The target is a DUF1508 domain-containing protein from Jiangella.

Target sequence: MVRSARFIFLALHDPDRSRSPSWGRNAEPDPARRAGSPAVCFAWLLASPNNRELGRSFRVWDSYAAGRSDVGILQQGVEQLETSMATDTATGMWTWRVTLGDRPVARSGRMYHRERECRYSLRTFLAAVPGAQLVEGVRQVEGRGRHDRQSSVGSL

Starting minibinder: GPDDGARVEKDGNKIYVIVSKNGKVYLIHIEFDEDVEEALLRNIEKQGMDAEVLEIALEGVKEALEEFKDDKKVVKVLKKLIKVIKKFIKELKQ

Predicted starting complex, target first:
């Protein structure tokens, strides 16, 4: 059986946000949160068949449904995606970002020493997006320091 | 725990119940045309939900009845879900 990449949704709690991966936030409040529910938000990772992180959402979503829609927008817009790579001025290391129109949708989960490595990572991410499965479910994000480690999307 | 709770989201023909217990998050996914009891059992087994998680879910679903009171399809599903959650809580405690 040939395995495809998978979008994996991560559940994040408010106390963990300051210690979680550097994720953007949905600017608009989730209407469902007006009921006084738990302060949980969601992000996605694209995982290779070997459970390596290929890329991650640019935003953190207050709604599970909104996070799933973000993946749908990415997959539907794959032929209109624009890419960029940049260096962090403090470290000189490379990162990549993917936008649809003017909206950021994805980014690299790690930094790369060489531009060629970053470009390969970006190309691998883009190639995996169209065929990737969007599976129901959420995984927990563990405490600080684990989100970048080994580029693995373990069972958390 | 102090951050425990549940909420309901609707997205088209899908209903999600998001349950938080002791820092863990569980997801119950039900579609309008689905057998609610079968769907709940599937979600319980897949995630290893226990009676305490279901009790938290139950309270959140009850609160959601007011939130979704003007959506009769959602209310119908939520009312059935309340009945089935109560059934499974009783079974899990025995």
């Amino acid at each position: 059986m040939v395995r495809s990449a998978r979008f994996i949704f991560l559940a994040l709690h408010d106390p963990d946000r300051s210690r979680s991966p550097s994720w953007g936030r949905n600017a608009e409040p989730d209407p469902a949160r007006r009921a006084g529910s738990p302060a949980v938000c969601f992000a996605w990772l694209l995982a290779s068949p070997n459970n390596r992180e290929l890329g991650r959402s640019f935003r953190v979503w207050d709604s599970y449904a909104a996070g799933r829609s973000d993946v749908g927008i990415l997959q539907q817009g794959v032929e209109q995606l624009e890419t960029s790579m940049a260096t962090d001025t403090a470290t000189g290391m490379w990162t990549w970002r993917v936008t649809l129109g003017d909206r950021p949708v994805a980014r690299s989960g790690r930094m790369y020493h060489r531009e060629r490595e970053c470009r390969y990572s970006l190309r691998t991410f883009l190639a995996a997006v169209p065929g990737a499965q969007l599976v129901e479910g959420v995984r927990q994000v563990e405490g600080r320091g684990r989100h970048d480690r080994q580029s693995s999307v373990g069972s958390l | 725990g102090p951050d425990d709770g549940a909420r309901v989201e609707k997205d088209g023909n899908k209903i999600y119940v998001i349950v938080s217990k002791n820092g863990k998050v569980y997801l119950i996914h039900i579609e309008f045309d689905e057998d609610v009891e079968e769907a709940l059992l599937r979600n319980i087994e897949k995630q290893g939900m226990d009676a305490e998680v279901l009790e938290i879910a139950l309270e959140g679903v009850k609160e959601a009845l007011e939130e979704f009171k003007d959506d009769k399809k959602v209310v119908k599903v939520l009312k059935k879900l309340i009945k089935v959650i109560k059934k499974f809580i009783k079974e899990l405690k025995q």

All structures and binding effects described here are computed predictions, and none has been measured.

## Mutant 1: R7S and K24Q

The binder's R7, on strand 1, hydrogen bonds to the backbone of target D62, while K24, on strand 3, grazes target H13 and Q140. With R7S and K24Q, the mutant underperforms in silico, so the starting design remains the current lead. S7 has no stable contact, and Q24 only brushes Q140. The lost hydrogen bond is a likely cause, though either edit could contribute.

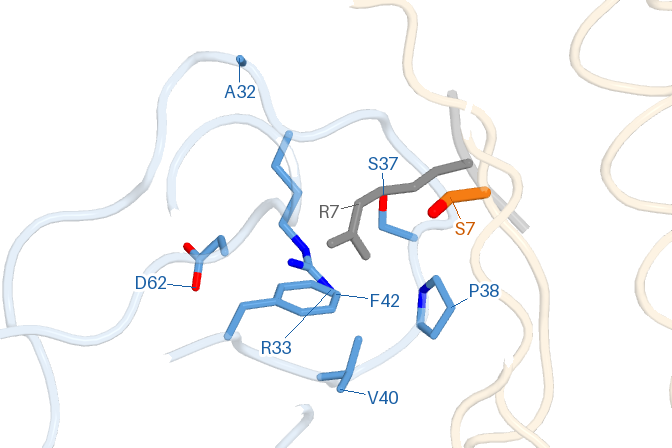
R7S near target P38, V40, F42 and D62, with the old side chain gray, the new one orange and target residues blue. Each close-up shows one of several predicted models, with close polar atoms joined by dashes; a bond that most other predictions lack is treated as absent in the text.

## Mutant 2: E67S

E67S changes a helix 2 glutamate with no lasting target contact. Predicted performance is about the same, and the edit is not kept. Serine makes no stable contact either, which probably explains the tie.

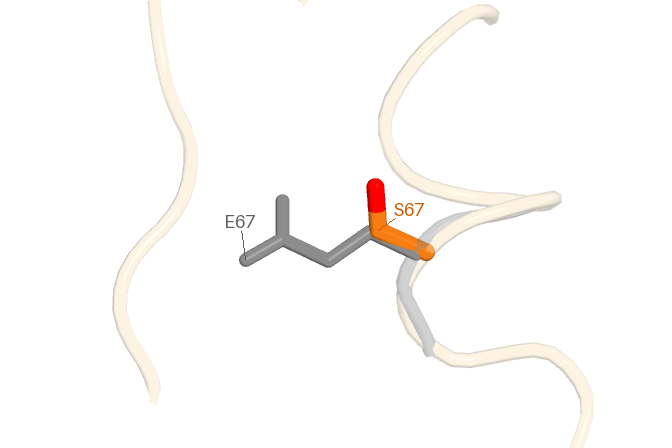
E67S, with the old binder overlaid on the new pose and no target residue close enough to draw.

## Mutant 3: E9V, V25I and H29Q

On strand 1, E9 hydrogen bonds to target S63 and the backbone of Y64 and A65. On strand 3, V25 nestles against target A11, H13 and V40, and H29 rests on target E136. Together, E9V, V25I and H29Q underperform badly in silico, with no reliable binding pose. Valine cannot make E9's side-chain hydrogen bonds, but the blame may be shared.

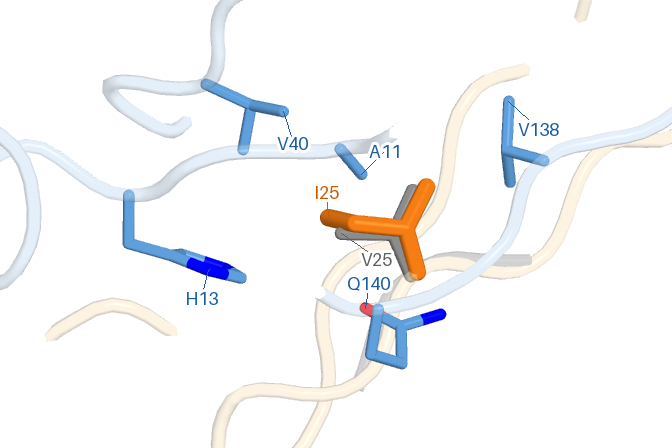
V25I overlaid on the earlier pose, near target A11, H13, V40 and Q140.

## Mutant 4: Y16N, I18L and E67F

Y16N and I18L alter strand 2 residues that lie against target Y64 and F42, respectively, while E67F alters one without a stable contact. In silico, this mutant falls far behind the current lead. It cannot be placed confidently on the target, perhaps because the fit against those aromatic rings is disturbed.

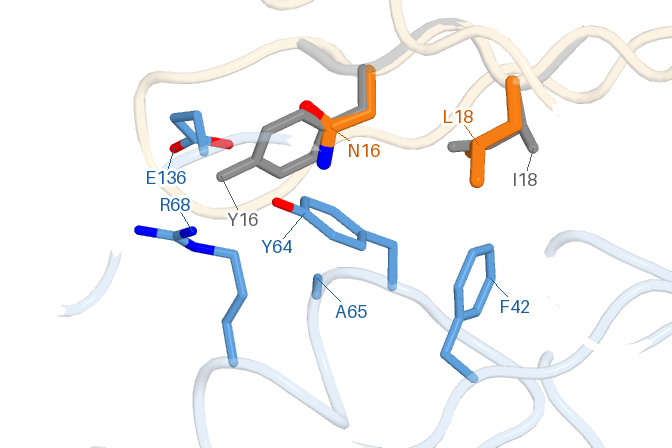
Y16N and I18L overlaid on the earlier pose, near target F42, Y64 and A65.

## Mutant 5: Y16I

Y16I alone replaces the ring that meets target Y64. The mutant underperforms in silico. I16 still touches Y64, and binder L27 gains contact with target V138, so the contacts offer no clear explanation. A broad aromatic ring may simply suit Y64 better than a smaller side chain.

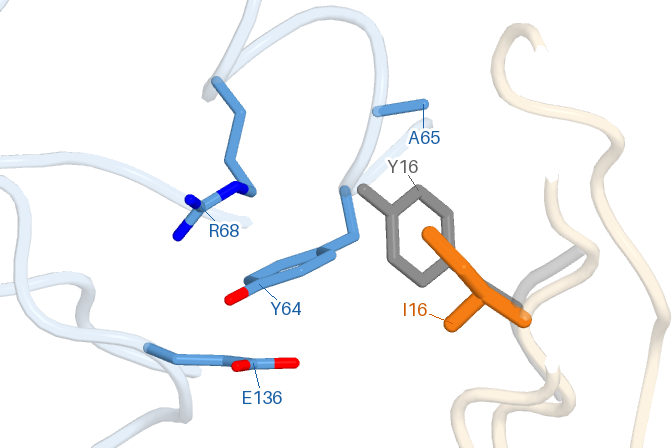
Y16I beside target Y64, A65, R68 and E136.

## Mutant 6: I85L

I85, on helix 3, has no persistent contact with the target. Swapping it for its isomer, I85L, leaves the design level with the current lead in silico, and the edit is set aside. Leucine also stays out of the interface, presumably why little changes.

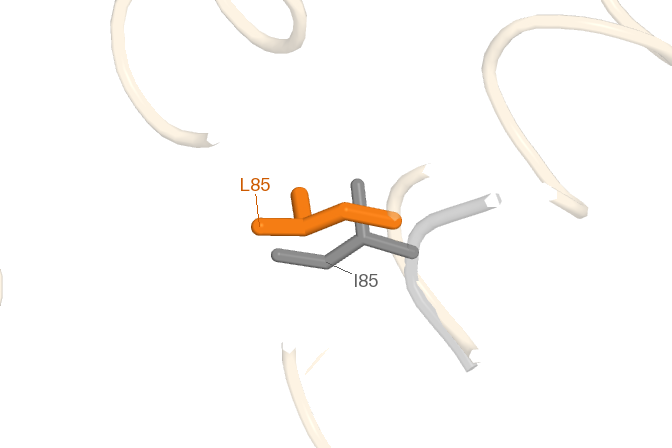
I85L, with no target residue near enough to show.

## Mutant 7: R7Y and K14P

R7Y replaces the arginine bonded to target D62, and K14P removes a strand 2 positive charge close to the target's positive R68. The pair underperforms by a wide margin in silico, and no convincing pose emerges. Proline lacks the backbone NH used in strand pairing, so sheet damage or the loss of R7 could outweigh any relief from repulsion.

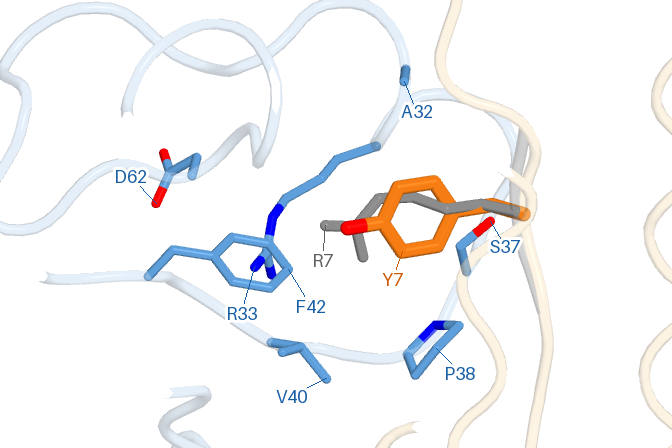
R7Y overlaid on the earlier pose, near target P38, F42 and D62.

## Mutant 8: H29I

H29I puts a hydrophobic side chain where histidine leans on target E136. This mutant outperforms the starting design in silico and becomes the current lead. I29 keeps the contact, binder K14 gains a salt bridge to E136, and binder Y16 and L27 now reach target A65 and V138, respectively. Isoleucine favors strands and may help the sheet settle against the target.

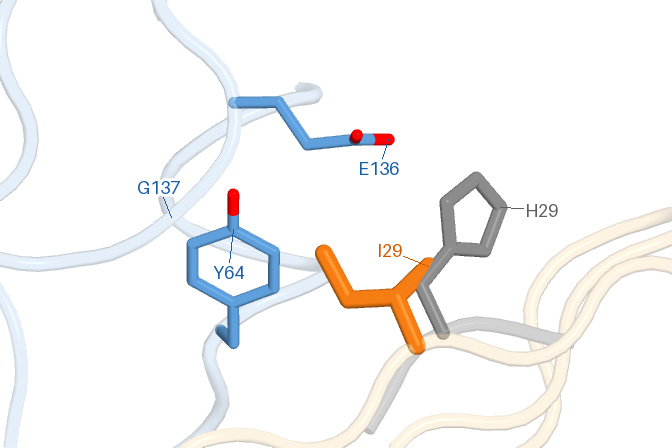
H29I beside target Y64, E136 and G137.

## Mutant 9: V25Q

In the current lead, V25 touches target A11 and V40 and makes a backbone hydrogen bond to target Q140. V25Q underperforms severely in silico, leaving no trustworthy pose. Glutamine is probably too long and polar for this small nonpolar patch.

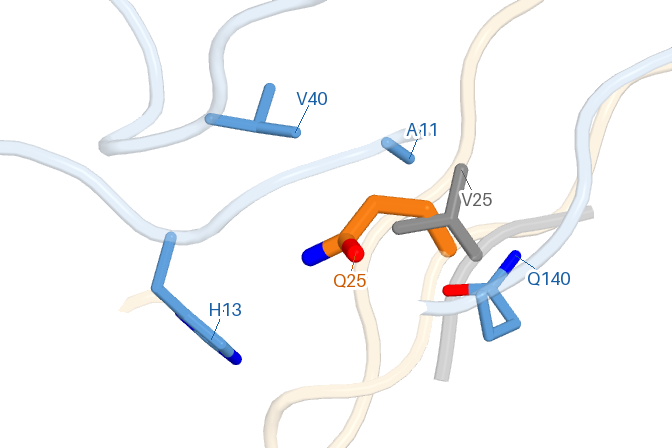
V25Q among target A11, H13, V40 and Q140.

## Mutant 10: I18V and I85L

I18V trims the side chain resting on target F42, and I85L returns outside the interface. The combination outperforms the current lead in silico, and both edits are carried forward. V18 still meets F42, and a close approach between the negative charges of binder E31 and target E136 disappears. Since I85L alone changed little earlier, a better fit by the smaller valine is the likelier explanation.

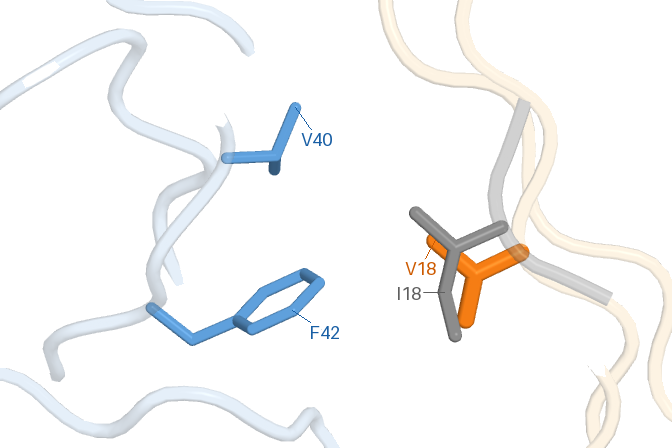
I18V next to target V40 and F42.

## Mutant 11: G23D and L27Y

G23, in a binder loop, makes a backbone hydrogen bond to target H13, while L27, on strand 3, fits against target Y64, G137 and V138. In silico, G23D with L27Y greatly underperforms, and no dependable pose is found. Tyrosine may crowd the site, or the loop may need glycine's flexibility.

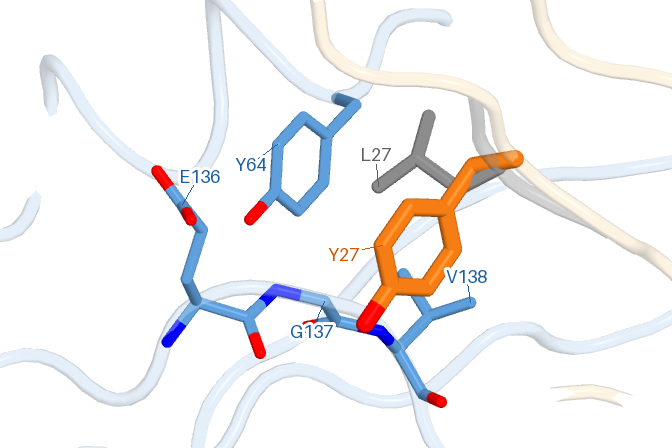
L27Y overlaid on the earlier pose, near target Y64, G137 and V138.

## Mutant 12: G23R, L27M and I29P

G23R and L27M revisit the residues touching target H13 and Y64, and I29P replaces the isoleucine against target E136. The mutant trails far behind the current lead in silico. R23 keeps the backbone bond and rests on H13, and P29 still meets E136, but M27 misses target G137. Binder Y16 also loses target A65, and V18 loses target F42. Proline may distort the sheet, though its effect is not isolated.

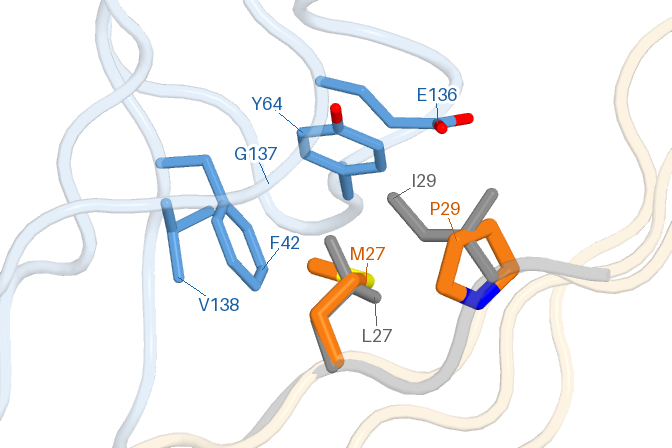
L27M and I29P near target F42, Y64, E136, G137 and V138.

## Mutant 13: G1D, S20R and R42K

S20R lengthens a strand 2 residue that only skims target H13 and V40. G1D, at the N-terminus, and R42K, on helix 1, change residues without stable target contacts. The trio outperforms the current lead in silico and takes its place. R20 hydrogen bonds to the backbone of target A39 and lies along V40, while D1 and K42 remain unengaged. Arginine's reach plausibly helps, but S20R is not tested alone.

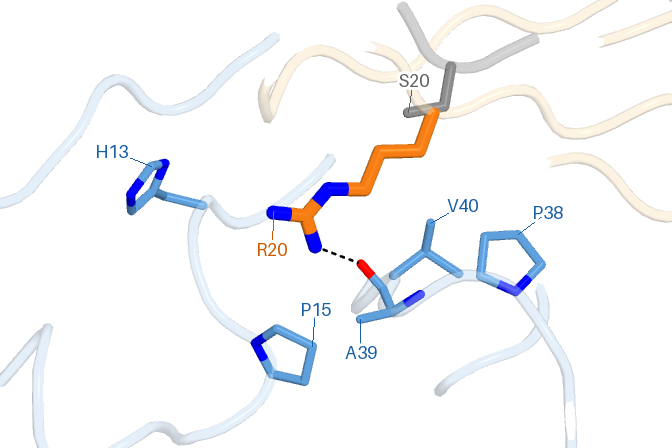
S20R beside target H13, P38, A39 and V40.

## Mutant 14: D3N, R7N and V8N

The binder's loop residue D3 pairs backbone to backbone with target A39. R7 now touches target R34 and P38 as well as D62, and V8 grazes R34. Introducing D3N, R7N and V8N makes the design underperform heavily in silico. The pose shifts: N3 touches A39 without the hydrogen bond, N7 and N8 have no stable contacts, V18 leaves target F42, and R20 loses its bond to A39. The edited stretch may help position the whole sheet.

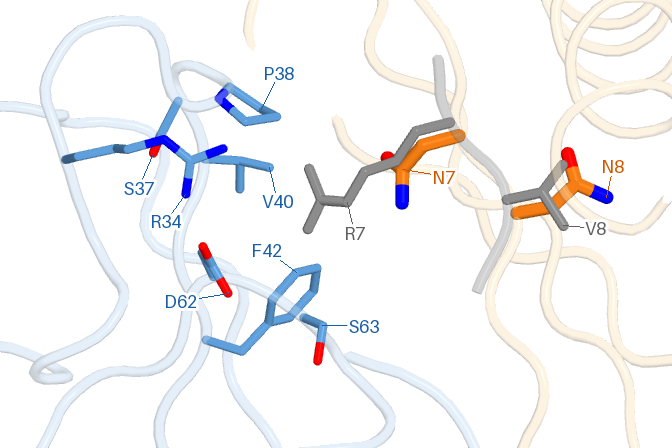
R7N and V8N near target R34, P38 and D62.

## Mutant 15: E9R and K24R

E9R reverses the charge of the residue bonded to target S63, Y64 and A65, while K24R conservatively replaces a lysine resting on target Q140. Predicted performance drops sharply, with no credible pose. Arginine's side chain donates hydrogen bonds where glutamate accepts them, making E9R the stronger suspect.

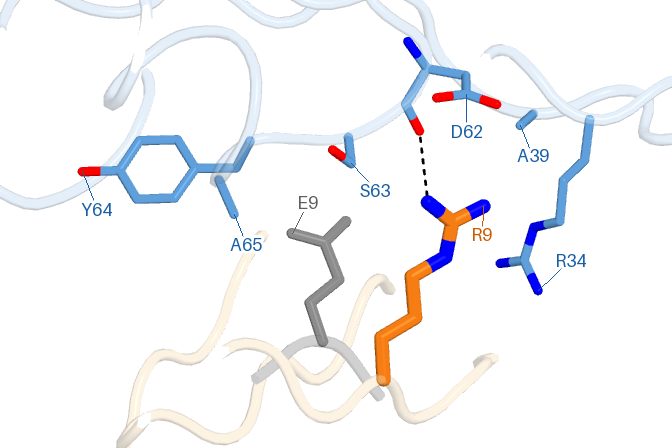
E9R near target D62, S63, Y64 and A65.

## Mutant 16: E9L

E9L alone puts a nonpolar side chain where glutamate bonds to target S63, Y64 and A65. The mutant underperforms drastically in silico and has no reliable pose. Y64 and A65 begin a target helix, where free backbone NH groups welcome a carboxylate, so the likely problem is that leucine cannot cap them.

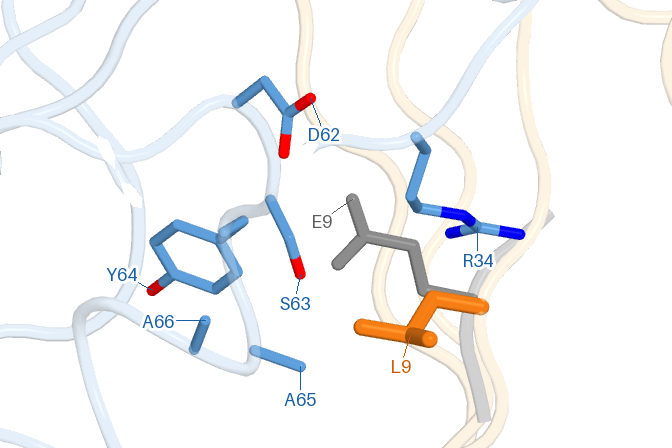
E9L overlaid on the earlier pose, near target S63, Y64 and A65.

## Mutant 17: D3E and E9S

D3E lengthens the residue against target A39, and E9S puts a small hydroxyl in place of the carboxylate at target S63, Y64 and A65. In silico, the pair lands far below the current lead, without a convincing pose. Short, uncharged serine is probably a poor substitute for E9, although D3E may contribute.

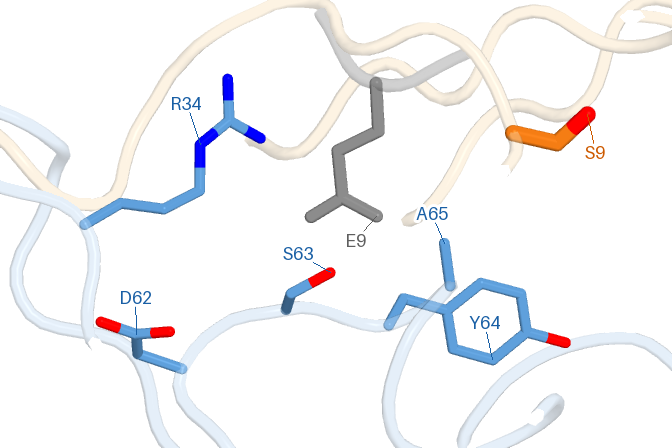
E9S overlaid on the earlier pose, near target D62, S63, Y64 and A65.

## What this target wants

The best design is mutant 13, which carries G1D, I18V, S20R, H29I, R42K and I85L. It far outperforms the start in silico, with a confidently predicted interface.

Final sequence: DPDDGARVEKDGNKIYVVVRKNGKVYLIIIEFDEDVEEALLKNIEKQGMDAEVLEIALEGVKEALEEFKDDKKVVKVLKKLIKVLKKFIKELKQ

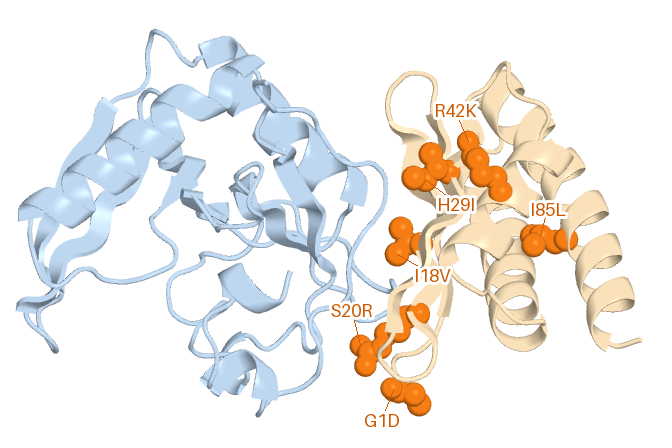
The final complex, with the target pale blue, the binder pale orange and side chains that differ from the start as orange spheres.

The predictions favor a binder sheet with a closely fitted hydrophobic face: aromatic Y16 against target Y64, compact V18 and V25 around target A11, V40 and F42, and aliphatic L27 and I29 along target E136 to V138. Single edits support the choices at 16, 25 and 29.

They also favor polar anchors, most clearly a glutamate at binder position 9 to cap the target helix. Arginines at 7 and 20 reach the target backbone at D62 and A39, though their support comes from combined edits. In the final model, binder D3 and K46 add hydrogen bonds to the target backbone, while K14 and E67 form salt bridges with target E136 and R34, respectively.

The computed results argue against replacing the binder's E9, shrinking Y16 or putting a long polar side chain at 25. More tentatively, they discourage prolines in the strands, a bulky ring at 27, and giving up R7 or G23.